An arginine on one of the target's helices stood at the middle of this site, flanked by small hydrophobic residues and acidic side chains. The target was a putative pterin-4-alpha-carbinolamine dehydratase, possibly a single domain of it, and the binder was a nanobody. Every structure and binding outcome described here was computed, not measured.

Target sequence: MSGILAPEELTEALKRLPGWSGDGEGIERTAELPGFATAIAVVDRVAAIAEQLDHHPDIDIRWRTLTFRCSTHSAGGVTARDLDLAARIEEVLAGVS

Starting nanobody: EVQLVESGGGTVQPGGSLRLSCEVSGTSVSENIMGWDRQAPGKQRELVATITGERVRSYADSVKGRFAISRDKDKNTVYLEMNNLKPEDTAVYYCDVLELLLESGPIAFSWGQGTQVTVSS

Backbone model:
């Protein structure tokens, strides 16, 4: 359970990550991109980041709509690593709009 | 130790402008989520603006279109540009940082001492 955010900590953190929602078991973000090719490009950029961090999201691809889900399974919940990954995903999404 | 020092507050008439600065030491303004909060007398602290990474900014509805958050990586400083100020913007403004620690453990929130902004005729 080490590193798992308390509910109040997660609430405050999610205020700083608008578009992200969830609870102590996982956080998620859904985004609709201009097209399928753009969606795949976003996935590729996120994949490179995830490899650098050695921390990976679940990714659901439905045509041009992406859902990212982040959790730290080794800790049994959401940790600061999930917040860091979420912030980086937001930077990627901002770069294609 | 992380320290945040706000400056630039003052008294201004409605419709006026102010620019707040937050000098940060002990951590990087570019590696963390930076924000501005405010607390008016008798009210709870309210998050008004955040900046993450290179391009991501968000604002409370009450200030959207009037406030702009930015940063200067070379000076390790965060700014809040406040335009078209209203009496309801009167508050102590705090710079904050959410440190994203890559090791397991709790996240770290730090706040500065605040700078007073007063909007009155």
């Amino acid at each position: 359970m080490s590193g798992i955010l308390a509910p109040e900590e997660l609430t405050e953190a999610l205020k700083r990550l608008p578009g992200w929602s969830g609870d102590g078991e996982g956080i998620e973000r859904t985004a609709e991109l201009p097209g399928f090719a753009t969606a795949i490009a976003v996935v590729d950029r996120v994949a490179a980041i995830a490899e650098q961090l050695d921390h990976h999201p679940d990714i659901d691809i439905r045509w041009r709509t992406l859902t990212f889900r982040c959790s730290t399974h080794s800790a049994g919940g959401v940790t600061a690593r999930d917040l860091d990954l979420a912030a980086r995903i937001e930077e990627v999404l901002a770069g294609v709009s | 130790e992380v320290q945040l020092v706000e400056s630039g507050g003052g008294t201004v008439q409605p419709g006026g402008s102010l620019r707040l600065s937050c000098e940060v030491s002990g951590t990087s303004v570019s590696e963390n989520i930076m924000g501005w909060d405010r607390q008016a007398p008798g009210k709870q602290r309210e998050l008004v603006a955040t900046i993450t990474g290179e391009r991501v900014r968000s604002y409370a509805d009450s200030v959207k279109g009037r406030f702009a958050i930015s940063r200067d990586k070379d000076k390790n400083t965060v700014y809040l540009e406040m335009n078209n100020l209203k009496p309801e913007d009167t508050a102590v403004y705090y710079c904050d940082v959410l440190e994203l620690l890559l090791e397991s453990g709790p996240i770290a929130f730090s706040w500065g001492q605040g700078t007073q902004v007063t909007v009155s005729s």

Numbering runs sequentially along each chain, not by an antibody scheme. At the start, that arginine, target R16, formed salt bridges with binder D37 and D96 and was surrounded by binder I33, L47, T50, L98 and F109. CDR2 lay along target A87 to G95, while CDR3 reached target L5, A80, L83 and D84. A script chose the substitutions, all in the binder, and made each set on the baseline, the best design up to then.

## Variant 1

Of the baseline and E54H/V56K/G105L, the baseline was predicted to be by far the better binder. In CDR2, E54 had made a backbone hydrogen bond to target E91 and V56 had rested against target E90; G105 in CDR3 had only grazed the target. Removing an acid and adding a lysine might seem to suit those glutamates, but the variant could not be placed reliably, leaving the cause unclear.

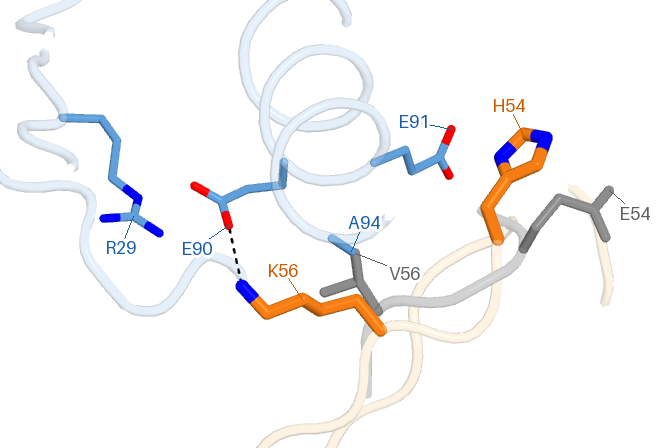
Binder V56K and E54H near target R29, E90, E91 and A94, with old side chains gray, new ones orange and target residues blue. In every panel, a dashed line is a polar contact in that particular model; the text follows the consensus of the predictions, so the two can differ.

## Variant 2

V56I/S58R/L98W/S104M was probably a much worse binder, by prediction, and had no dependable pose. L98 in CDR3 had fitted against target A13 and R16, and S58 in CDR2 against target P18. The substitutions all added bulk, so crowding was plausible, though none could be singled out.

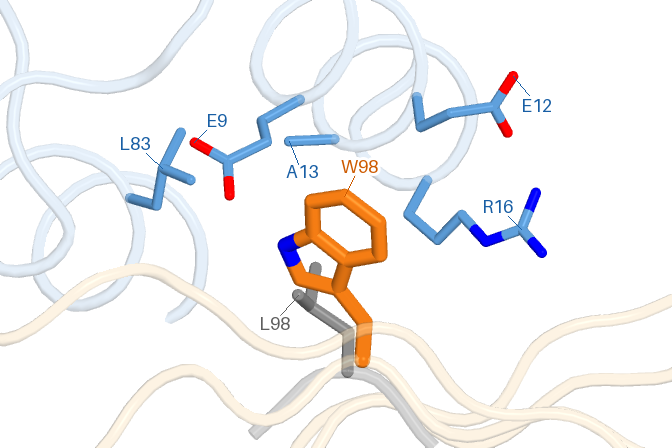
Binder L98W with target E9, E12, A13, R16 and L83.

## Variant 3

With G53R/L98D/L100P/L102P, predicted binding was greatly diminished, and no credible complex emerged. L98 and L100 had supplied hydrophobic contact, the latter to target L83 and D84. Aspartate gave up that surface despite its complementary charge to target R16, and the prolines may have distorted CDR3.

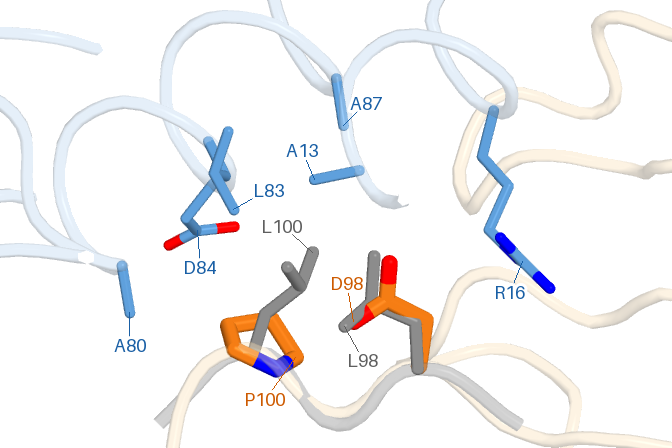
Binder L100P and L98D, laid onto the earlier pose, with target A13, R16, A80, L83, D84 and A87.

## Variant 4

Between G53L/D96K/L102Y/G105R and the baseline, the prediction strongly favored the baseline. D96 in CDR3 had formed a salt bridge with target R16, whereas the other replaced residues had been marginal. The variant's placement was uncertain, but lysine at 96 would have turned attraction into repulsion, a likely contributor.

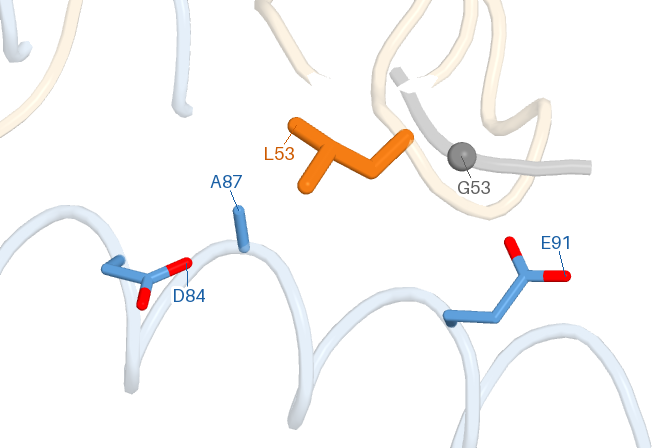
Binder G53L, laid onto the earlier pose, with target D84, A87 and E91.

## Variant 5

I33Y/L101N was scored as a probable improvement in binding and became the baseline. In CDR1, Y33 kept the isoleucine's contacts with target R16 and L17, reached target L83 and A87, and hydrogen-bonded to the L83 backbone. N101 made no lasting contact. The tyrosine's reach and hydroxyl may have outweighed the losses, including binder D37's salt bridge, though it was not tested alone.

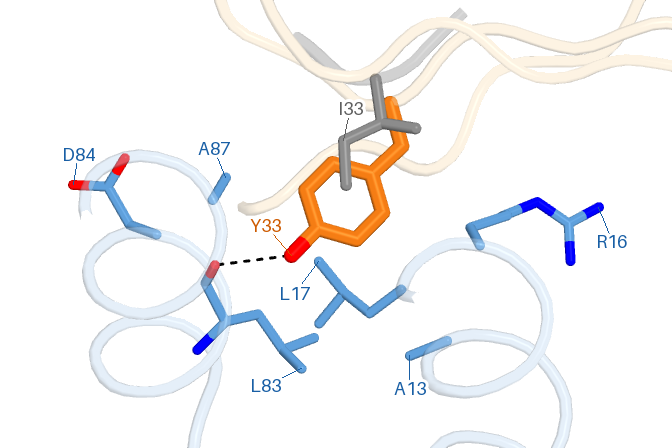
Binder I33Y with target A13, R16, L17, L83, D84 and A87.

## Variant 6

G53L/R55G sharply reduced predicted binding and left the pose unresolved. R55 in CDR2 had held target E91 through a salt bridge and a backbone hydrogen bond, and had lain against target A94 and G95. Glycine removed both the charge and the long side chain, a plausible cause, although L53 could also have contributed.

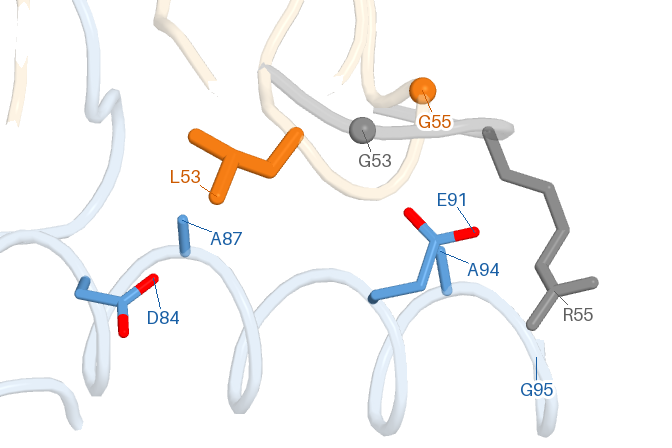
Binder R55G and G53L, laid onto the earlier pose, with target D84, A87, E91, A94 and G95.

## Variant 7

Of the baseline and G53F/S104T/P106S, the variant was predicted to bind far better, and it was carried forward. F53 spread its ring over target A87, R88 and E91, where glycine had scarcely made contact, so this position could accommodate bulk. T104 and S106 only brushed the target, but binder L100 gained contact with target A80 and binder L102 a backbone hydrogen bond to target R81. Either the added surface or a resettled CDR3 could have helped.

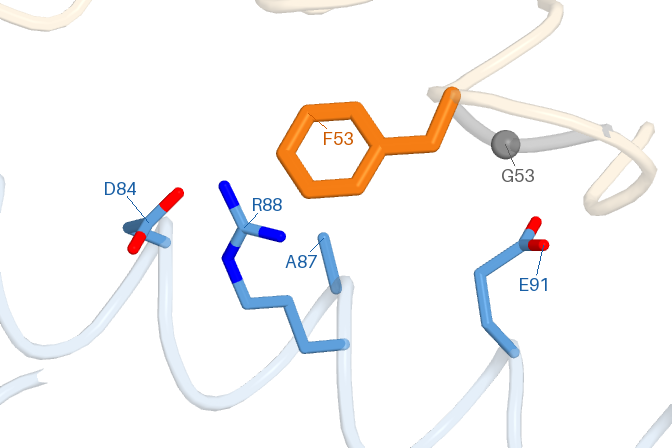
Binder G53F with target D84, A87, R88 and E91.

## Variant 8

Y33R/R55K/L100V/S106G was modelled as a much weaker binder, without a trustworthy pose. Arginine at 33 would have put positive charge beside target R16. K55 kept the charge that had paired with target E91 but changed its geometry, and V100 shortened a side chain that had spanned target A80, L83 and D84. Any of these might have mattered.

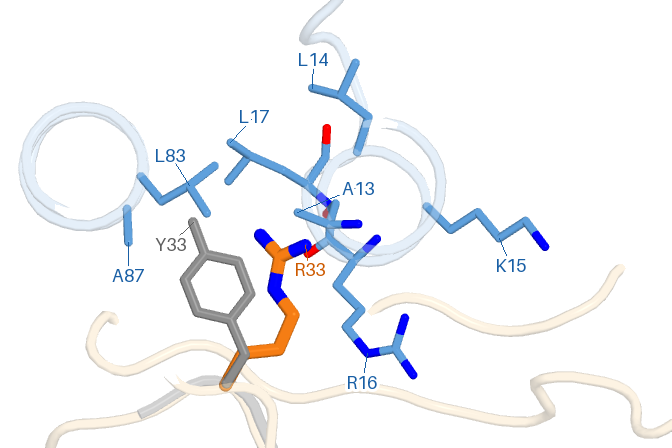
Binder Y33R, laid onto the earlier pose, with target A13 to L17, L83 and A87.

## Variant 9

With Y33I/T52S/F53G/A108S, predicted binding was enhanced, and this became the baseline. Positions 33 and 53 returned to their starting residues, giving up their contacts around target A87. S52 only skimmed target E91, and S108 made no steady contact. Binder D37 regained its salt bridge to target R16, though it also came near the like-charged target E12. The contacts did not fully explain the gain, but neither aromatic ring was indispensable.

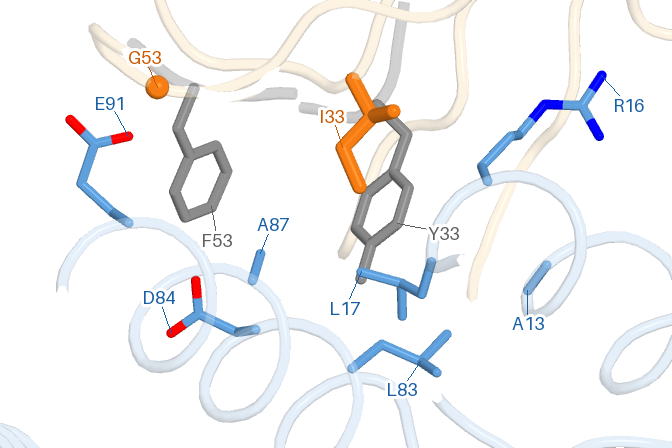
Binder Y33I and F53G with target A13, R16, L17, L83, D84, A87 and E91.

## Variant 10

Of the baseline and S58A/G105L/S106G, neither was predicted to be clearly the better binder, so the baseline stayed. A58 met target P18 as serine had. L105 preserved the glycine's backbone-to-backbone hydrogen bond with target A80 and added contact with target G3, T79 and R81, to no evident net benefit.

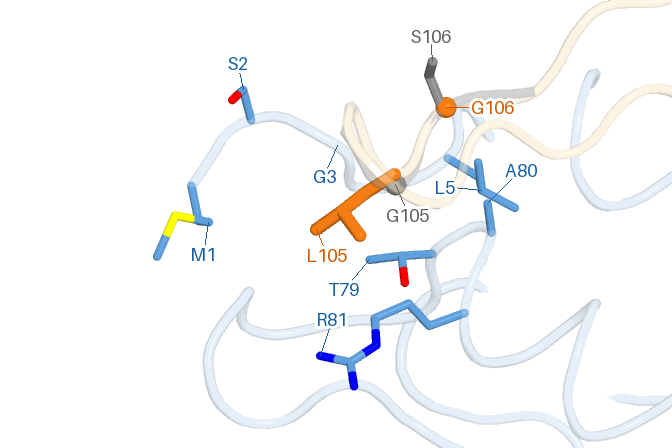
Binder G105L and S106G with target M1, S2, G3, L5, T79, A80 and R81.

## Variant 11

S58R/L98W/F109Q came out as a probable large loss in binding. R58 added a salt bridge to target E90, and W98 extended to target E12. However, F109 in CDR3 had covered target E12, A13 and R16, whereas Q109 only grazed R16, and binder I107 lost contact with target L83. The new contacts apparently could not make up for disturbing this cluster.

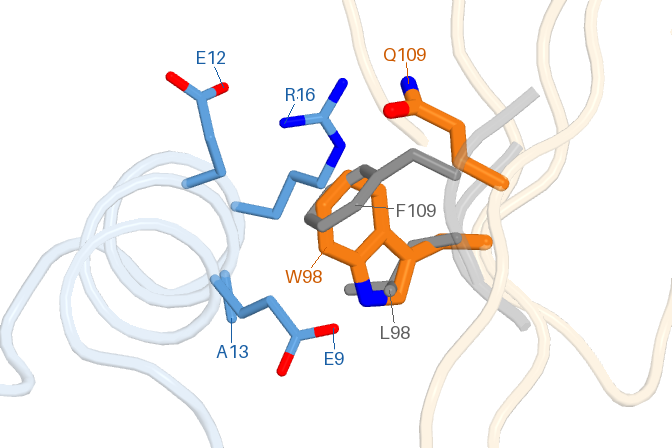
Binder L98W and F109Q with target E9, E12, A13 and R16.

## Variant 12

For S52P/G53P/L100H/G105S, computed binding fell steeply, and no convincing arrangement was found. Consecutive prolines may have strained CDR2, while histidine put a polar ring where L100 had met target A80, L83 and D84. The effects could not be separated.

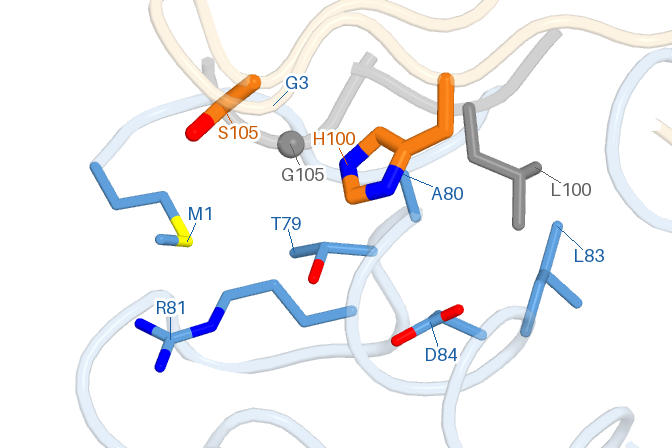
Binder L100H and G105S, laid onto the earlier pose, with target M1, G3, T79, A80, R81, L83 and D84.

## Variant 13

Between the baseline and D96G/L98V/L102M, the baseline was expected to bind much better. G96 lost the salt bridge to target R16, the shorter V98 hardly reached that arginine, and binder F109 lost contact with it too. M102 added target A80 and R81 to its contact with D84, but this seemingly did not offset the losses around R16.

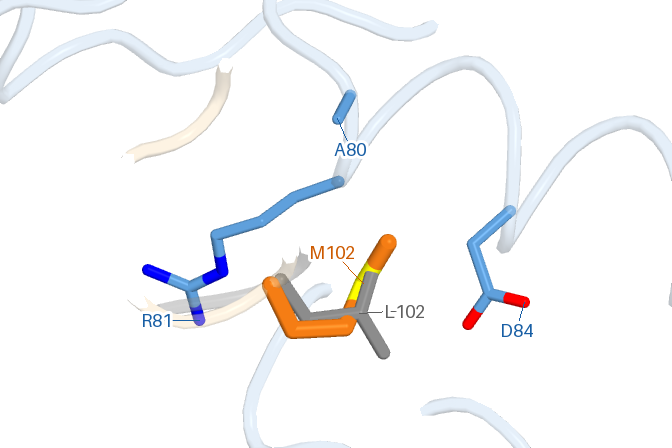
Binder L102M with target A80, R81 and D84.

## Variant 14

N101I/L102P/E103D/F109V was, by prediction, a far poorer binder. P102 lost the leucine's contact with target D84, and V109 retained only a glancing contact with target R16; positions 101 and 103 had been peripheral. Binder D37's salt bridge and I107's contact with target L83 also disappeared. Valine, though hydrophobic, was probably too small to replace the ring.

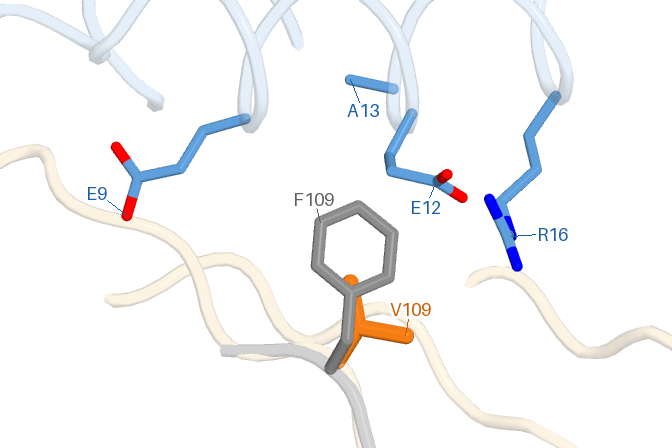
Binder F109V with target E9, E12, A13 and R16.

## Variant 15

I33V/V56A/L98Q/L100V greatly weakened predicted binding. V33 and Q98 kept their predecessors' partners, but V100 retained only target A80, losing L83 and D84. A56 exchanged contact with target E90 for a backbone hydrogen bond to target E91, and binder D37's salt bridge was lost. Smaller or more polar side chains probably loosened the fit.

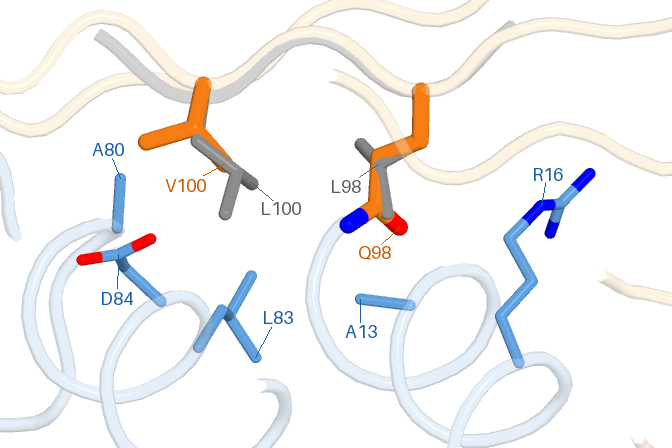
Binder L98Q and L100V with target A13, R16, A80, L83 and D84.

## Variant 16

Of T50L/D96T/L98F/I107V and the baseline, the baseline was much the stronger predicted binder. L50 gained target P18 and F98 gained target L83, but V107 no longer reached L83, and binder L47, S58 and F109 lost contacts. Uncharged T96 could not form the salt bridge to target R16, which added hydrophobic surface apparently did not replace.

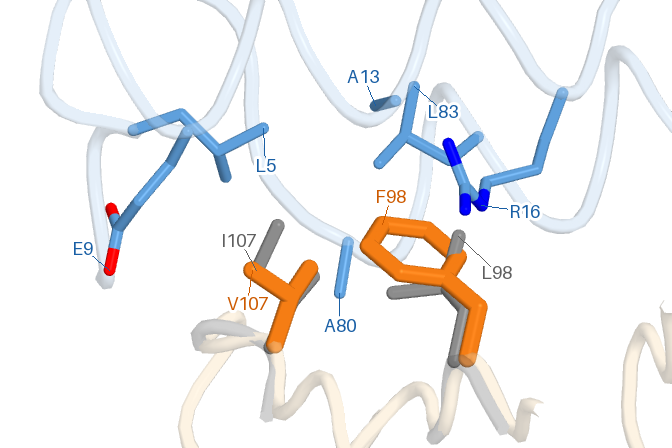
Binder I107V and L98F with target L5, E9, A13, R16, A80 and L83.

## Variant 17

L102Y/F109K was modelled as a probable loss in binding, though not a drastic one. Y102 left target D84 for target L53 and R81, hydrogen-bonding with both. K109 formed a salt bridge with target E12 but placed positive charge near target R16, and binder I107 again lost target L83. Repulsion and the missing ring plausibly outweighed the new bonds.

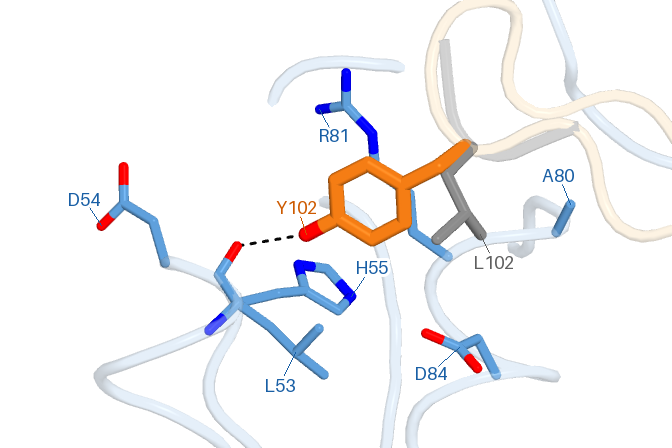
Binder L102Y with target L53, D54, H55, A80, R81 and D84.

## Variant 18

With L100V/N101Y/L102D, predicted binding was heavily diminished. V100 lost target L83, and Y101 remained marginal despite its size. D102 stayed against target D84, now setting acid against acid. That repulsion and the shorter side chain at 100 were the likely causes.

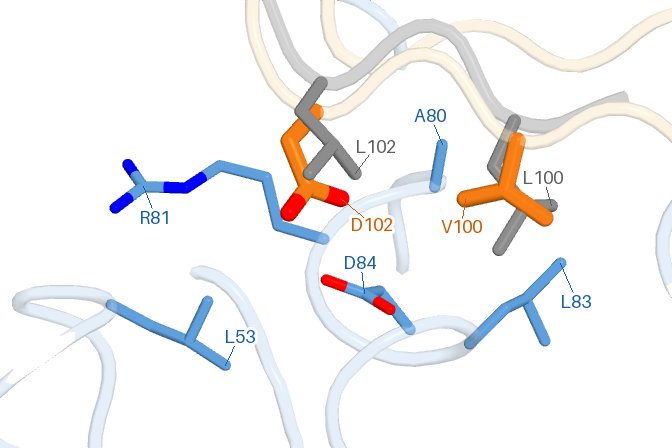
Binder L102D and L100V with target L53, A80, R81, L83 and D84.

## The resulting design

Variant 9 was the best overall, with a confidently modelled interface and far better predicted binding than the start. It carried T52S/L101N/S104T/P106S/A108S. None of these residues made a substantial target contact, so they may have acted through loop shape.

Final nanobody: EVQLVESGGGTVQPGGSLRLSCEVSGTSVSENIMGWDRQAPGKQRELVATISGERVRSYADSVKGRFAISRDKDKNTVYLEMNNLKPEDTAVYYCDVLELNLETGSISFSWGQGTQVTVSS

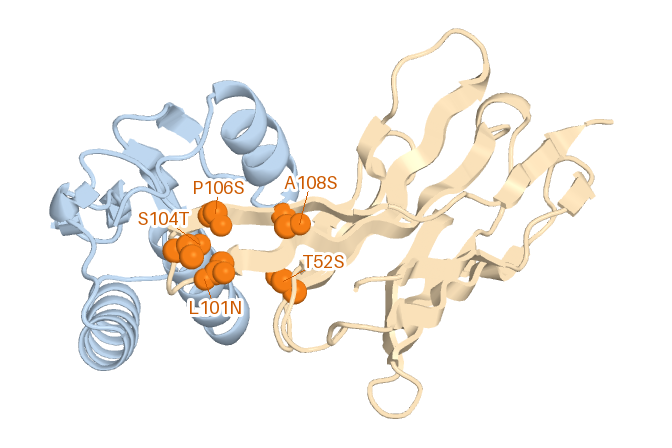
The final complex, with the target pale blue, the binder pale orange and side chains that differ from the start as orange spheres.

The predictions favored enclosing target R16 with acids at binder 37 and 96, hydrophobic side chains at 33, 47 and 98, and phenylalanine at 109. Beside these, they favored binder L100 and I107 reaching target A80 and L83, L102 against target D84, and the backbone of 105 bonding to target A80. At the edges, binder R45 paired with target E12, and binder R55 with target E91. Positions 33 and 53 could take aromatics, and 58 and 105 allowed some variation.

Substitutions always came in groups, so individual verdicts remain inferences. Still, the predictions disfavored removing the charge at binder 96 or replacing R55, changing L98 or F109, shortening L100, adding prolines to the contact loops, and placing positive charge near target R16 or an acid against target D84. Extra peripheral contacts did not rescue any variant that weakened the core around target R16.